Mutating a nanobody against a SiaC family regulatory phosphoprotein

The target was a SiaC family regulatory phosphoprotein from an unclassified Ekhidna, or possibly one domain of it: MLNLILIKRITLLTTMKSVHSLEANLNEKLGIVIFHGWSEGCEVTTQYEEAIQSIRSYLDSSERLTVYFKFQFFDTHSLSYIFCIIKLLDTHHRQGKKVAVKWGWQSSTSIMKLMGEDFKELCDFPFEVFEQ

The starting binder was a nanobody of 114 residues: QVQLVESGGGLVQAGGSLRLSCAASGSTSGIFMRGWYRQAPGKQRELVAAIYIYDAIKYADSVKGRFTLSRDNAKNTVYLQMNSLKPEDTAVYYCNVNTKREYWGQGTQVTVSS

Predicted structure:
Amino acid sequence: MLNLILIKRITLLTTMKSVHSLEANLNEKLGIVIFHGWSEGCEVTTQYEEAIQSIRSYLDSSERLTVYFKFQFFDTHSLSYIFCIIKLLDTHHRQGKKVAVKWGWQSSTSIMKLMGEDFKELCDFPFEVFEQ
Amino acid sequence: QVQLVESGGGLVQAGGSLRLSCAASGSTSGIFMRGWYRQAPGKQRELVAAIYIYDAIKYADSVKGRFTLSRDNAKNTVYLQMNSLKPEDTAVYYCNVNTKREYWGQGTQVTVSS
């Protein structure tokens, strides 16, 4: 009985941890969107799709946007969405809008710095790689 | 400039296979993404499969398990192996390459008959 209750609690905690999600918050007043948290698995698809649509709609009527990428982790599934966001910004940059990316990394995850530098090379608009 | 040469389209019976090729030449440094889109009559162009930097590969849900994207870096070529083809796979398939600029092939017709 006690072991089953503990096993259920461990399973529940593991399930909650595995649904640990990406957060993407658009602040229209400041012209900022921040992607942060744990970007892993298929469950983040809806959050990316909603964020991309929000960015698209915002830039239809606004002249600037800064996108922050402050991931703790992202997987290879996330790369396609990061690419899509960058291309969306590039399209508006070519239309004369003031778009930028700020890519944050922590000293404990130096690979995130290298990934930011790689994405920076894709962009003709301002792209800053910074230590958090 | 990047030039793209597509090949491998054609007519095939349902359940059959085709292999598309896209060879890139010219200024091929800085390739961030390569892949295939398709467009059926009256439909929007859709991503079929793409390979990104770090060998990250994405497939459309409709082709997962049937299509395989691969590459040959020595030839600057990507391949789309299409197995278990269905009539709904009938479309013009376009090679797409992204550096800082976006490049498209002219398209190759794939027709899957029942």
């Amino acid at each position: 009985m006690l072991n089953l209750i503990l096993i259920k609690r461990i399973t529940l905690l593991t399930t909650m941890k595995s649904v640990h999600s990406l957060e993407a918050n658009l602040n229209e007043k400041l012209g900022i969107v921040i992607f942060h948290g744990w970007s892993e698995g298929c469950e983040v698809t809806t959050q990316y799709e909603e964020a991309i649509q929000s960015i698209r709609s915002y830039l239809d009527s606004s002249e600037r946007l800064t996108v922050y990428f402050k991931f703790q982790f992202f997987d290879t599934h996330s790369l396609s969405y990061i690419f899509c966001i960058i291309k969306l910004l590039d399209t508006h940059h070519r239309q004369g809008k003031k778009v930028a990316v700020k890519w944050g990394w922590q000293s404990s995850t130096s690979i995130m710095k290298l990934m930011g530098e790689d994405f920076k090379e894709l962009c003709d608009f301002p792209f800053e790689v910074f230590e958090q | 400039q990047v030039q793209l040469v597509e090949s491998g389209g054609g007519l095939v019976q349902a359940g059959g296979s085709l292999r598309l090729s896209c060879a890139a030449s010219g200024s091929t440094s800085g390739i961030f993404m390569r892949g295939w889109y398709r467009q059926a009559p009256g439909k929007q162009r859709e991503l079929v499969a793409a390979i990104y930097i770090y060998d990250a590969i994405k497939y459309a849900d409709s082709v997962k398990g049937r299509f395989t994207l691969s590459r040959d870096n020595a030839k600057n070529t990507v391949y789309l192996q299409m197995n278990s083809l269905k009539p709904e796979d009938t479309a013009v398939y376009y090679c797409n390459v992204n550096t800082k600029r976006e490049y498209w092939g002219q398209g190759t017709q794939v027709t899957v008959s029942s």

The site was largely helical. The target's Leu79, Phe83, Met115, Phe119 and Leu122 offered a hydrophobic surface, accompanied by polar Thr76 and Ser80 and charged Lys87, Asp118 and Asp124. The nanobody met it with all three binding loops, CDR1, CDR2 and CDR3. Residues are numbered sequentially along each chain, not by an antibody scheme.

All structures and effects on binding came from computation, so they are plausible estimates and not measurements. Each candidate was made from, and compared with, the best design so far, called the baseline.

Candidate 1 changed methionine 33 to alanine, alanine 56 to isoleucine, lysine 58 to threonine and asparagine 98 to glutamate. Met33 and Asn98 had rested on target Phe83, with Asn98 also hydrogen bonding to target Lys87. Ala56 had touched target Thr76 and Leu79, while Lys58 had only grazed the surface. The combination ranked far lower, and no reliable binding position emerged. Lost packing around Phe83 may have contributed, but no single mutation could be blamed.

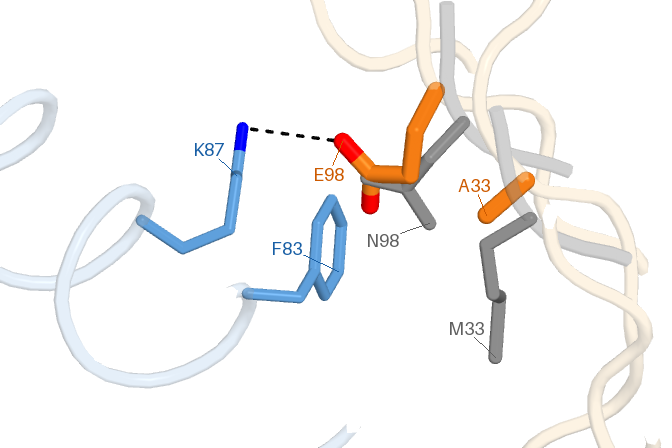
Asparagine 98 to glutamate and methionine 33 to alanine beside target Phe83 and Lys87, with old side chains gray, new ones orange and target residues blue. Each close-up shows one of several predicted models, with close polar atoms joined by dashes; some don't hold up in repeat predictions, and the text doesn't count them.

Candidate 2 combined methionine 33 to phenylalanine, tyrosine 52 to arginine, asparagine 98 to arginine and threonine 99 to asparagine. The first three original residues, one from each loop, had converged on target Phe83, and Thr99 had brushed target Leu122. A large predicted loss followed, leaving the complex uncertain. Possibly the arginines suited neither that hydrophobic ring nor the target's positive Lys87.

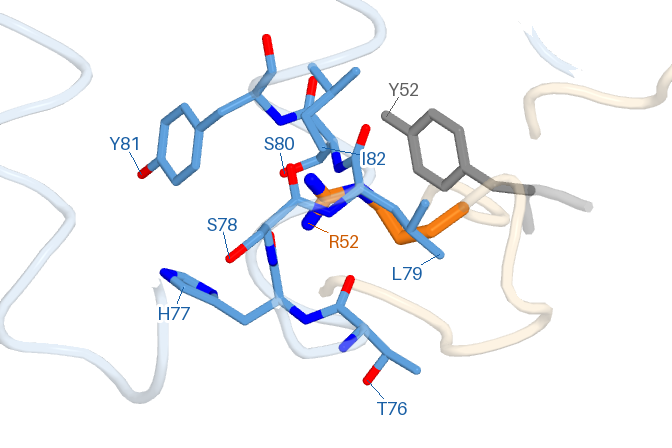
Tyrosine 52 to arginine, overlaid on the earlier pose near target Thr76, Leu79 and Ser80.

Candidate 3 changed only lysine 100 to glycine in CDR3. The lysine had lain against target Leu122 and formed a salt bridge with target Asp124. This design scored far below the baseline and could not be placed with confidence. Glycine removes the side chain and loosens the backbone, and either effect could have mattered.

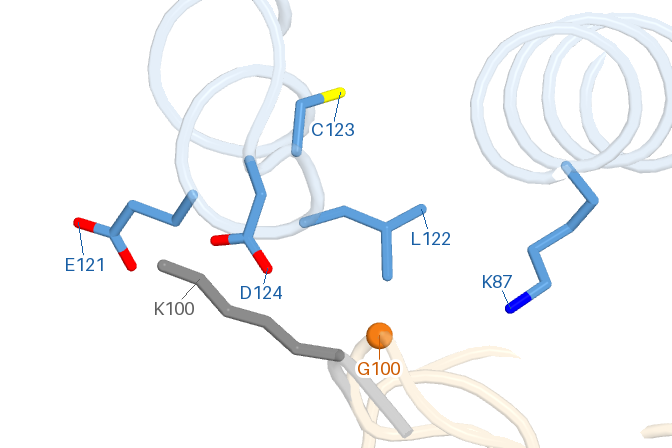
Lysine 100 to glycine, overlaid on the earlier pose near target Glu121, Leu122 and Asp124.

In candidate 4, the mutation was alanine 56 to isoleucine, where CDR2 met target Thr76 and Leu79. It ranked lower, with no dependable geometry. Isoleucine adds hydrophobic surface, but it branches right beside the backbone, which may have been awkward here.

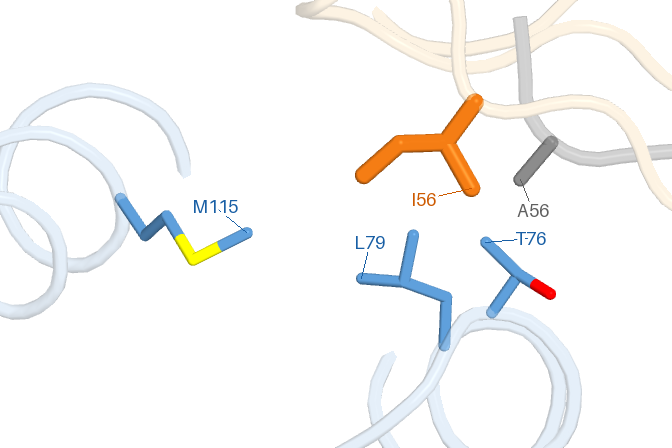
Alanine 56 to isoleucine, with target Thr76, Leu79 and Met115.

Candidate 5 changed tyrosine 54 to histidine. This CDR2 tyrosine had covered target Leu79 and Met115 and hydrogen bonded to target Asp118. The mutation was predicted to be strongly deleterious, and its contacts were unresolved. Histidine, shorter and mostly uncharged, was perhaps a poor partner for the aspartate.

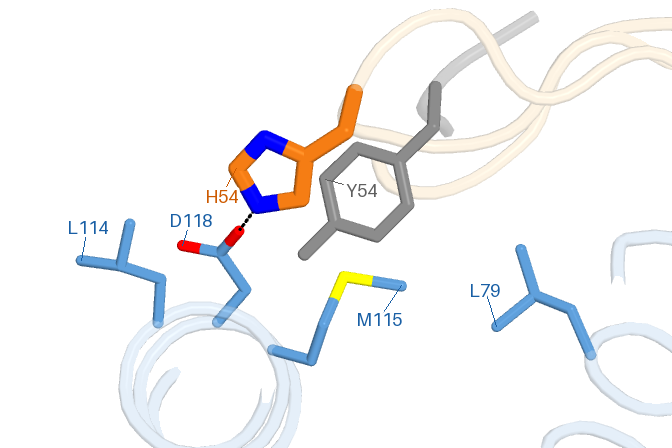
Tyrosine 54 to histidine, with target Leu79, Met115 and Asp118.

Candidate 6 carried phenylalanine 32 to asparagine, methionine 33 to serine, alanine 56 to leucine and lysine 58 to serine. In CDR1, Phe32 had nestled among target Phe83, Phe119 and Leu122, with Met33 also on Phe83. Ala56 had met target Thr76 and Leu79, and Lys58 had been peripheral. The candidate ranked far lower and lacked a clear pose. Replacing hydrophobic CDR1 residues with small polar ones was a plausible cause, though not an isolated one.

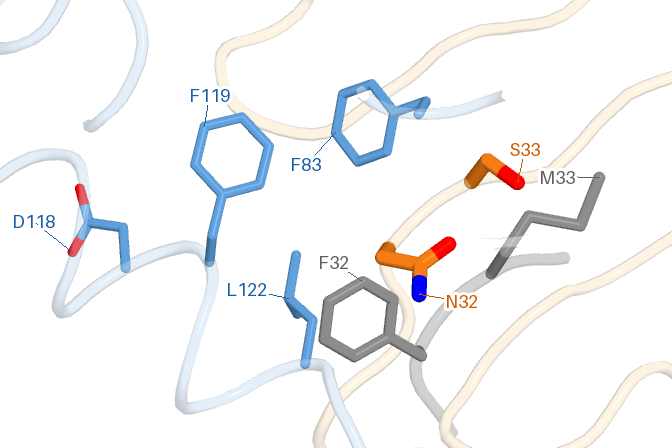
Phenylalanine 32 to asparagine and methionine 33 to serine, with target Phe83, Phe119 and Leu122.

Candidate 7 changed tyrosine 54 to arginine, replacing the residue that touched target Leu79, Met115 and Asp118. It scored above the starting design and became the baseline. Arg54 formed a salt bridge with Asp118 and lay along target Leu114. Nearby, the binder's Phe32 gained contact with Asp118, and its Tyr52 reached Leu79 as Ala56 lost touch with that residue. The likely advantage was a long, positive side chain that turned a hydrogen bond into a charge pair.

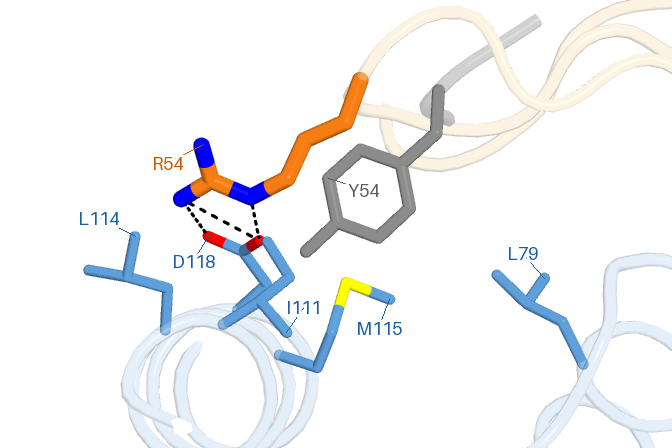
Tyrosine 54 to arginine, with target Leu79, Leu114, Met115 and Asp118.

Candidate 8, built on the Arg54 design, changed phenylalanine 32 to arginine. The ring had contacted target Phe83, Asp118, Phe119 and Leu122. The result was a large predicted loss without a settled interface. Despite the nearby aspartate, these surroundings were mostly hydrophobic and probably suited a broad ring better than a flexible, charged chain.

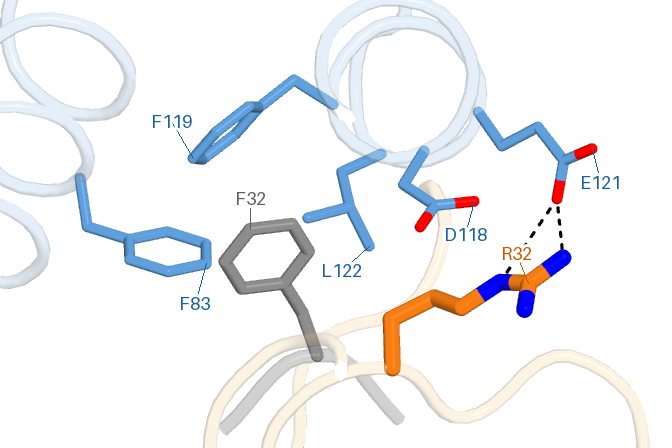
Phenylalanine 32 to arginine, with target Phe83, Asp118, Phe119 and Leu122.

Candidate 9 changed threonine 99 to tyrosine, at a CDR3 position that only skimmed target Lys87 and Leu122. It ranked far lower, and its placement was uncertain. The threonine's marginal contacts did not explain the drop.

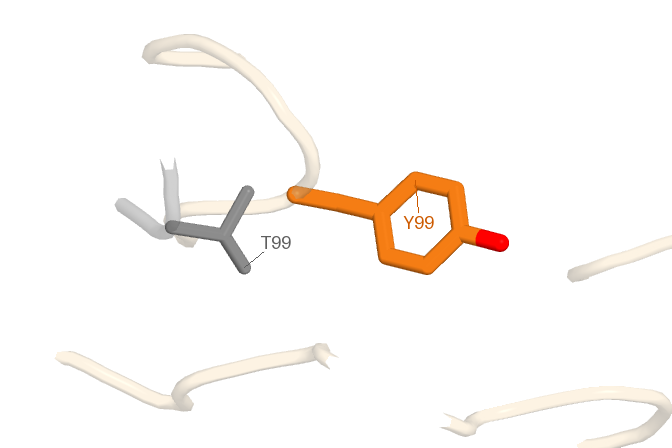
Threonine 99 to tyrosine, overlaid on the earlier pose, with no target residue close enough to draw.

Candidate 10 combined tyrosine 52 to serine, arginine 54 to lysine, isoleucine 57 to threonine and arginine 101 to lysine. Tyr52 had covered target Leu79, Ser80 and Phe83, Arg54 had paired with target Asp118, and the other two had made only glancing contact. It scored far below the baseline, yielding no trustworthy complex. Keeping a positive charge at position 54 was not enough in this combination, perhaps because the ring at 52 was gone.

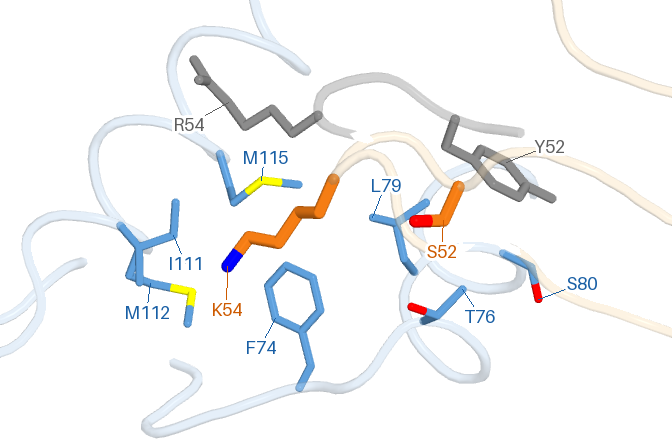
Arginine 54 to lysine and tyrosine 52 to serine, overlaid on the earlier pose near target Leu79, Ser80 and Met115.

Candidate 11 changed phenylalanine 32 to leucine, replacing the CDR1 ring that sat amid target Phe83, Asp118, Phe119 and Leu122. It ranked far lower, with no clear pose. Hydrophobicity alone seemed insufficient, suggesting that the ring's size or flat shape mattered.

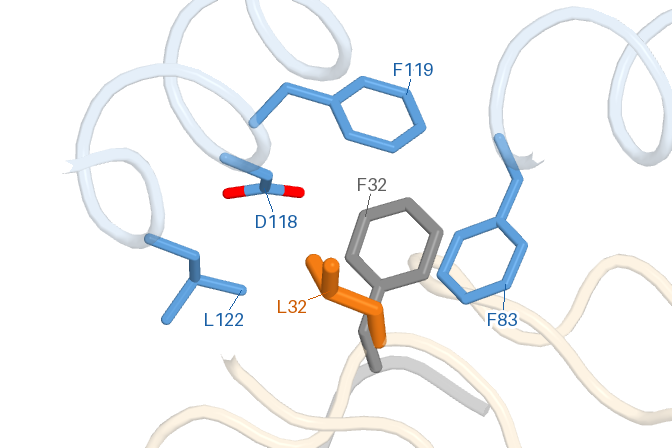
Phenylalanine 32 to leucine, with target Phe83, Phe119 and Leu122.

Candidate 12 changed lysine 100 to aspartate, reversing the charge of the residue that met target Leu122 and Asp124. This was predicted to be strongly deleterious, and no new contacts could be assigned. A short acidic side chain would have lost lysine's reach, as glycine did, and might also have been repelled by target Glu121 and Asp124.

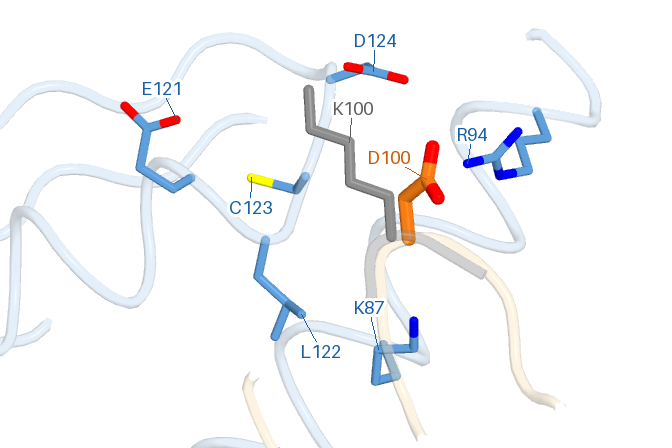
Lysine 100 to aspartate, overlaid on the earlier pose near target Glu121, Leu122 and Asp124.

Candidate 13 changed lysine 58 to glutamate. In the baseline, this CDR2 lysine touched target Ser80 and hydrogen bonded to it. The predicted loss was large, and the arrangement was poorly defined. Glutamate cannot normally donate a side-chain hydrogen bond, which may have counted against it here.

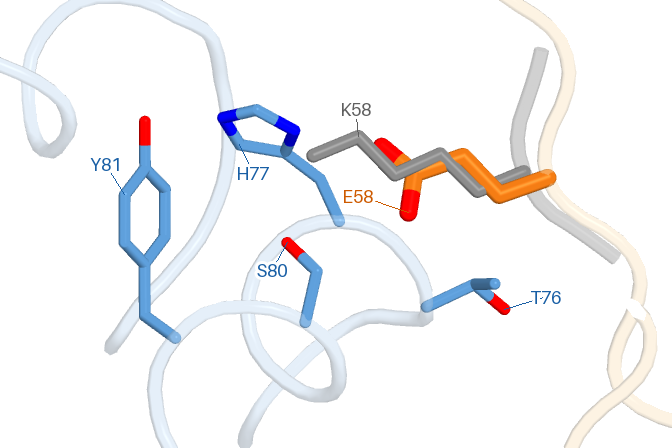
Lysine 58 to glutamate, with target Thr76, His77, Ser80 and Tyr81.

Candidate 14 carried isoleucine 53 to histidine, lysine 58 to glutamine, threonine 99 to glutamate and lysine 100 to tryptophan. Ile53 had touched target Asp118, Lys58 had bonded to target Ser80 and Lys100 had engaged target Leu122 and Asp124, while Thr99 made little contact. It ranked far lower, without a reliable structure. Making CDR3 more negative near acidic target residues was one of several possible causes.

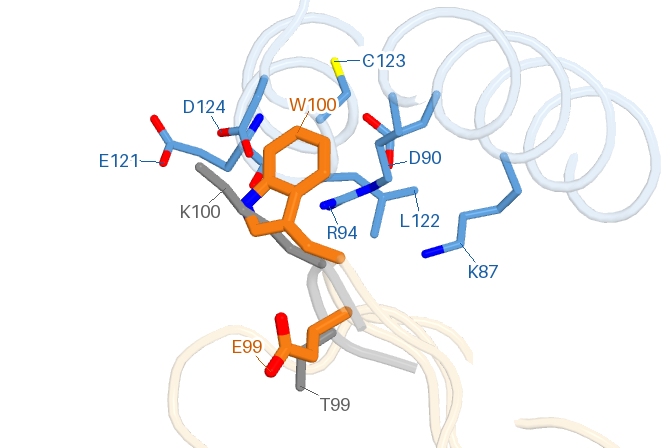
Lysine 100 to tryptophan and threonine 99 to glutamate, overlaid on the earlier pose near target Lys87, Leu122 and Asp124.

Candidate 15 combined methionine 33 to glutamate, arginine 54 to tyrosine, lysine 58 to threonine and asparagine 98 to glutamine. Met33 and Asn98 had touched target Phe83, Arg54 had met target Leu114 and Asp118, and Lys58 had bonded to target Ser80. It scored far below the baseline, its interface unresolved. Removing a salt bridge and putting a charge beside Phe83 could both have contributed.

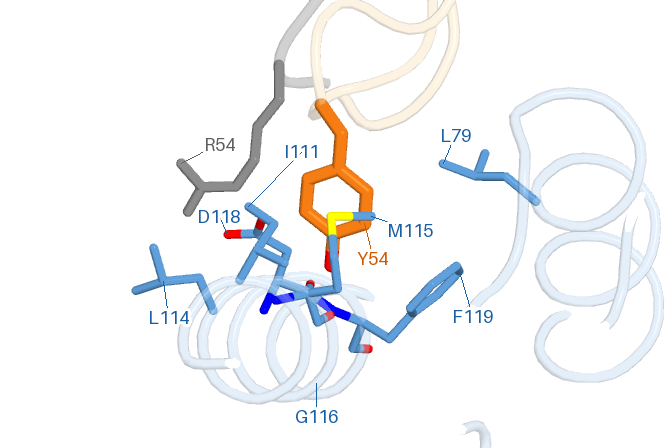
Arginine 54 to tyrosine, overlaid on the earlier pose near target Leu114, Met115 and Asp118.

Candidate 16 combined tyrosine 52 to phenylalanine, alanine 56 to leucine, lysine 58 to threonine and glutamate 102 to aspartate. Tyr52 had covered target Leu79, Ser80 and Phe83, Ala56 had touched target Thr76, and Lys58 had bonded to Ser80. Glu102 in CDR3 had no consistent partner. The set gave a predicted gain, and all four mutations entered the baseline.

Phe52 kept the tyrosine's contacts, Leu56 reached target Leu79 and Met115, Thr58 hydrogen bonded to the backbone of target Thr76, and Asp102 formed a salt bridge with target Lys87. Leucine branches farther out than isoleucine and may have fitted position 56 more easily. Credit could not be divided, however, and both Leu56 and Thr58 had appeared in low-ranking combinations.

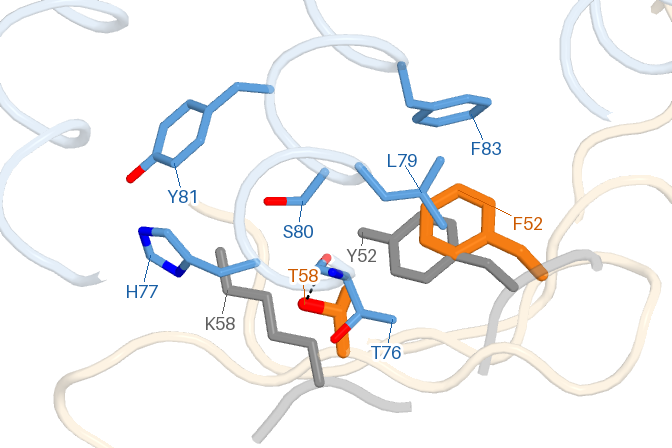
Tyrosine 52 to phenylalanine and lysine 58 to threonine, with target Thr76, Leu79, Ser80 and Phe83.

Candidate 17 changed threonine 99 to tyrosine in this new baseline, where the threonine just brushed target Leu122. It ranked lower. Tyr99 found no lasting partner, and neighboring Lys100 lost contact with Leu122, suggesting that the bulky ring disturbed the loop.

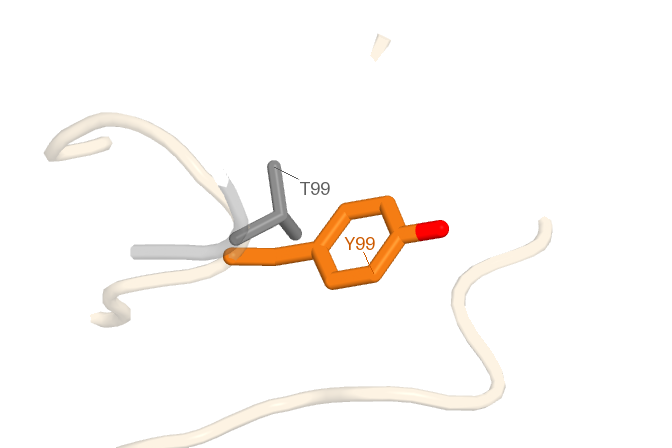
Threonine 99 to tyrosine, with no target residue close enough to draw.

Candidate 18 changed asparagine 98 to phenylalanine, at a CDR3 position resting on target Phe83. The mutation was predicted to be beneficial and was kept. Phe98 contacted target Phe83, Lys87 and Leu122, while the binder's Lys100 lost its salt bridge to target Asp124. Broader hydrophobic packing apparently outweighed that loss.

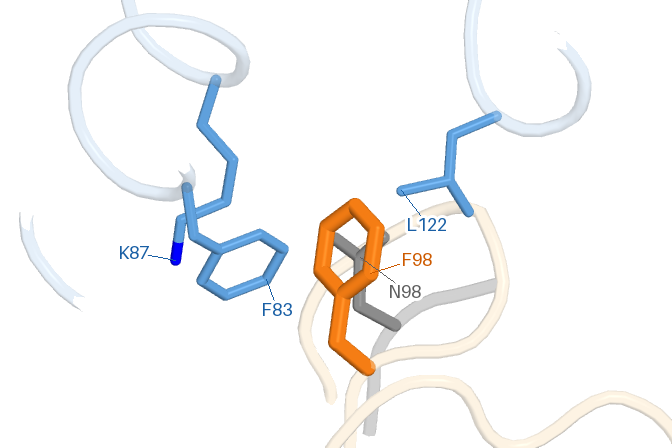
Asparagine 98 to phenylalanine, with target Phe83, Lys87 and Leu122.

Candidate 18 was the best design overall, ranking far higher than the start with a confidently predicted interface. It carried Phe52, Arg54, Leu56, Thr58, Phe98 and Asp102: QVQLVESGGGLVQAGGSLRLSCAASGSTSGIFMRGWYRQAPGKQRELVAAIFIRDLITYADSVKGRFTLSRDNAKNTVYLQMNSLKPEDTAVYYCNVFTKRDYWGQGTQVTVSS

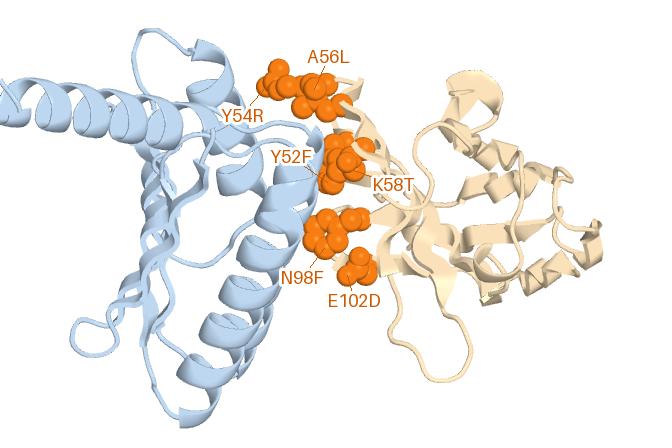
The final complex, with the target pale blue, the binder pale orange and side chains that differ from the start as orange spheres.

The predictions favored a hydrophobic, largely aromatic center, with the binder's Phe32, Met33, Phe52 and Phe98 gathered around target Phe83, and Leu56 against target Leu79 and Met115. Around it they favored complementary polar groups: Arg54 opposite target Asp118, Asp102 opposite target Lys87, Thr58 bonding to the target backbone at Thr76 and His77, and Lys100 bonding to it at Glu121. Among the gains, only Arg54 and Phe98 were tested individually.

The predictions disfavored leucine or arginine at binder position 32, histidine at 54, isoleucine at 56, glutamate at 58, tyrosine at 99, and glycine or aspartate at 100. In the models, this target preferred rings on its hydrophobic patch and charges placed where an opposite charge lay at the rim.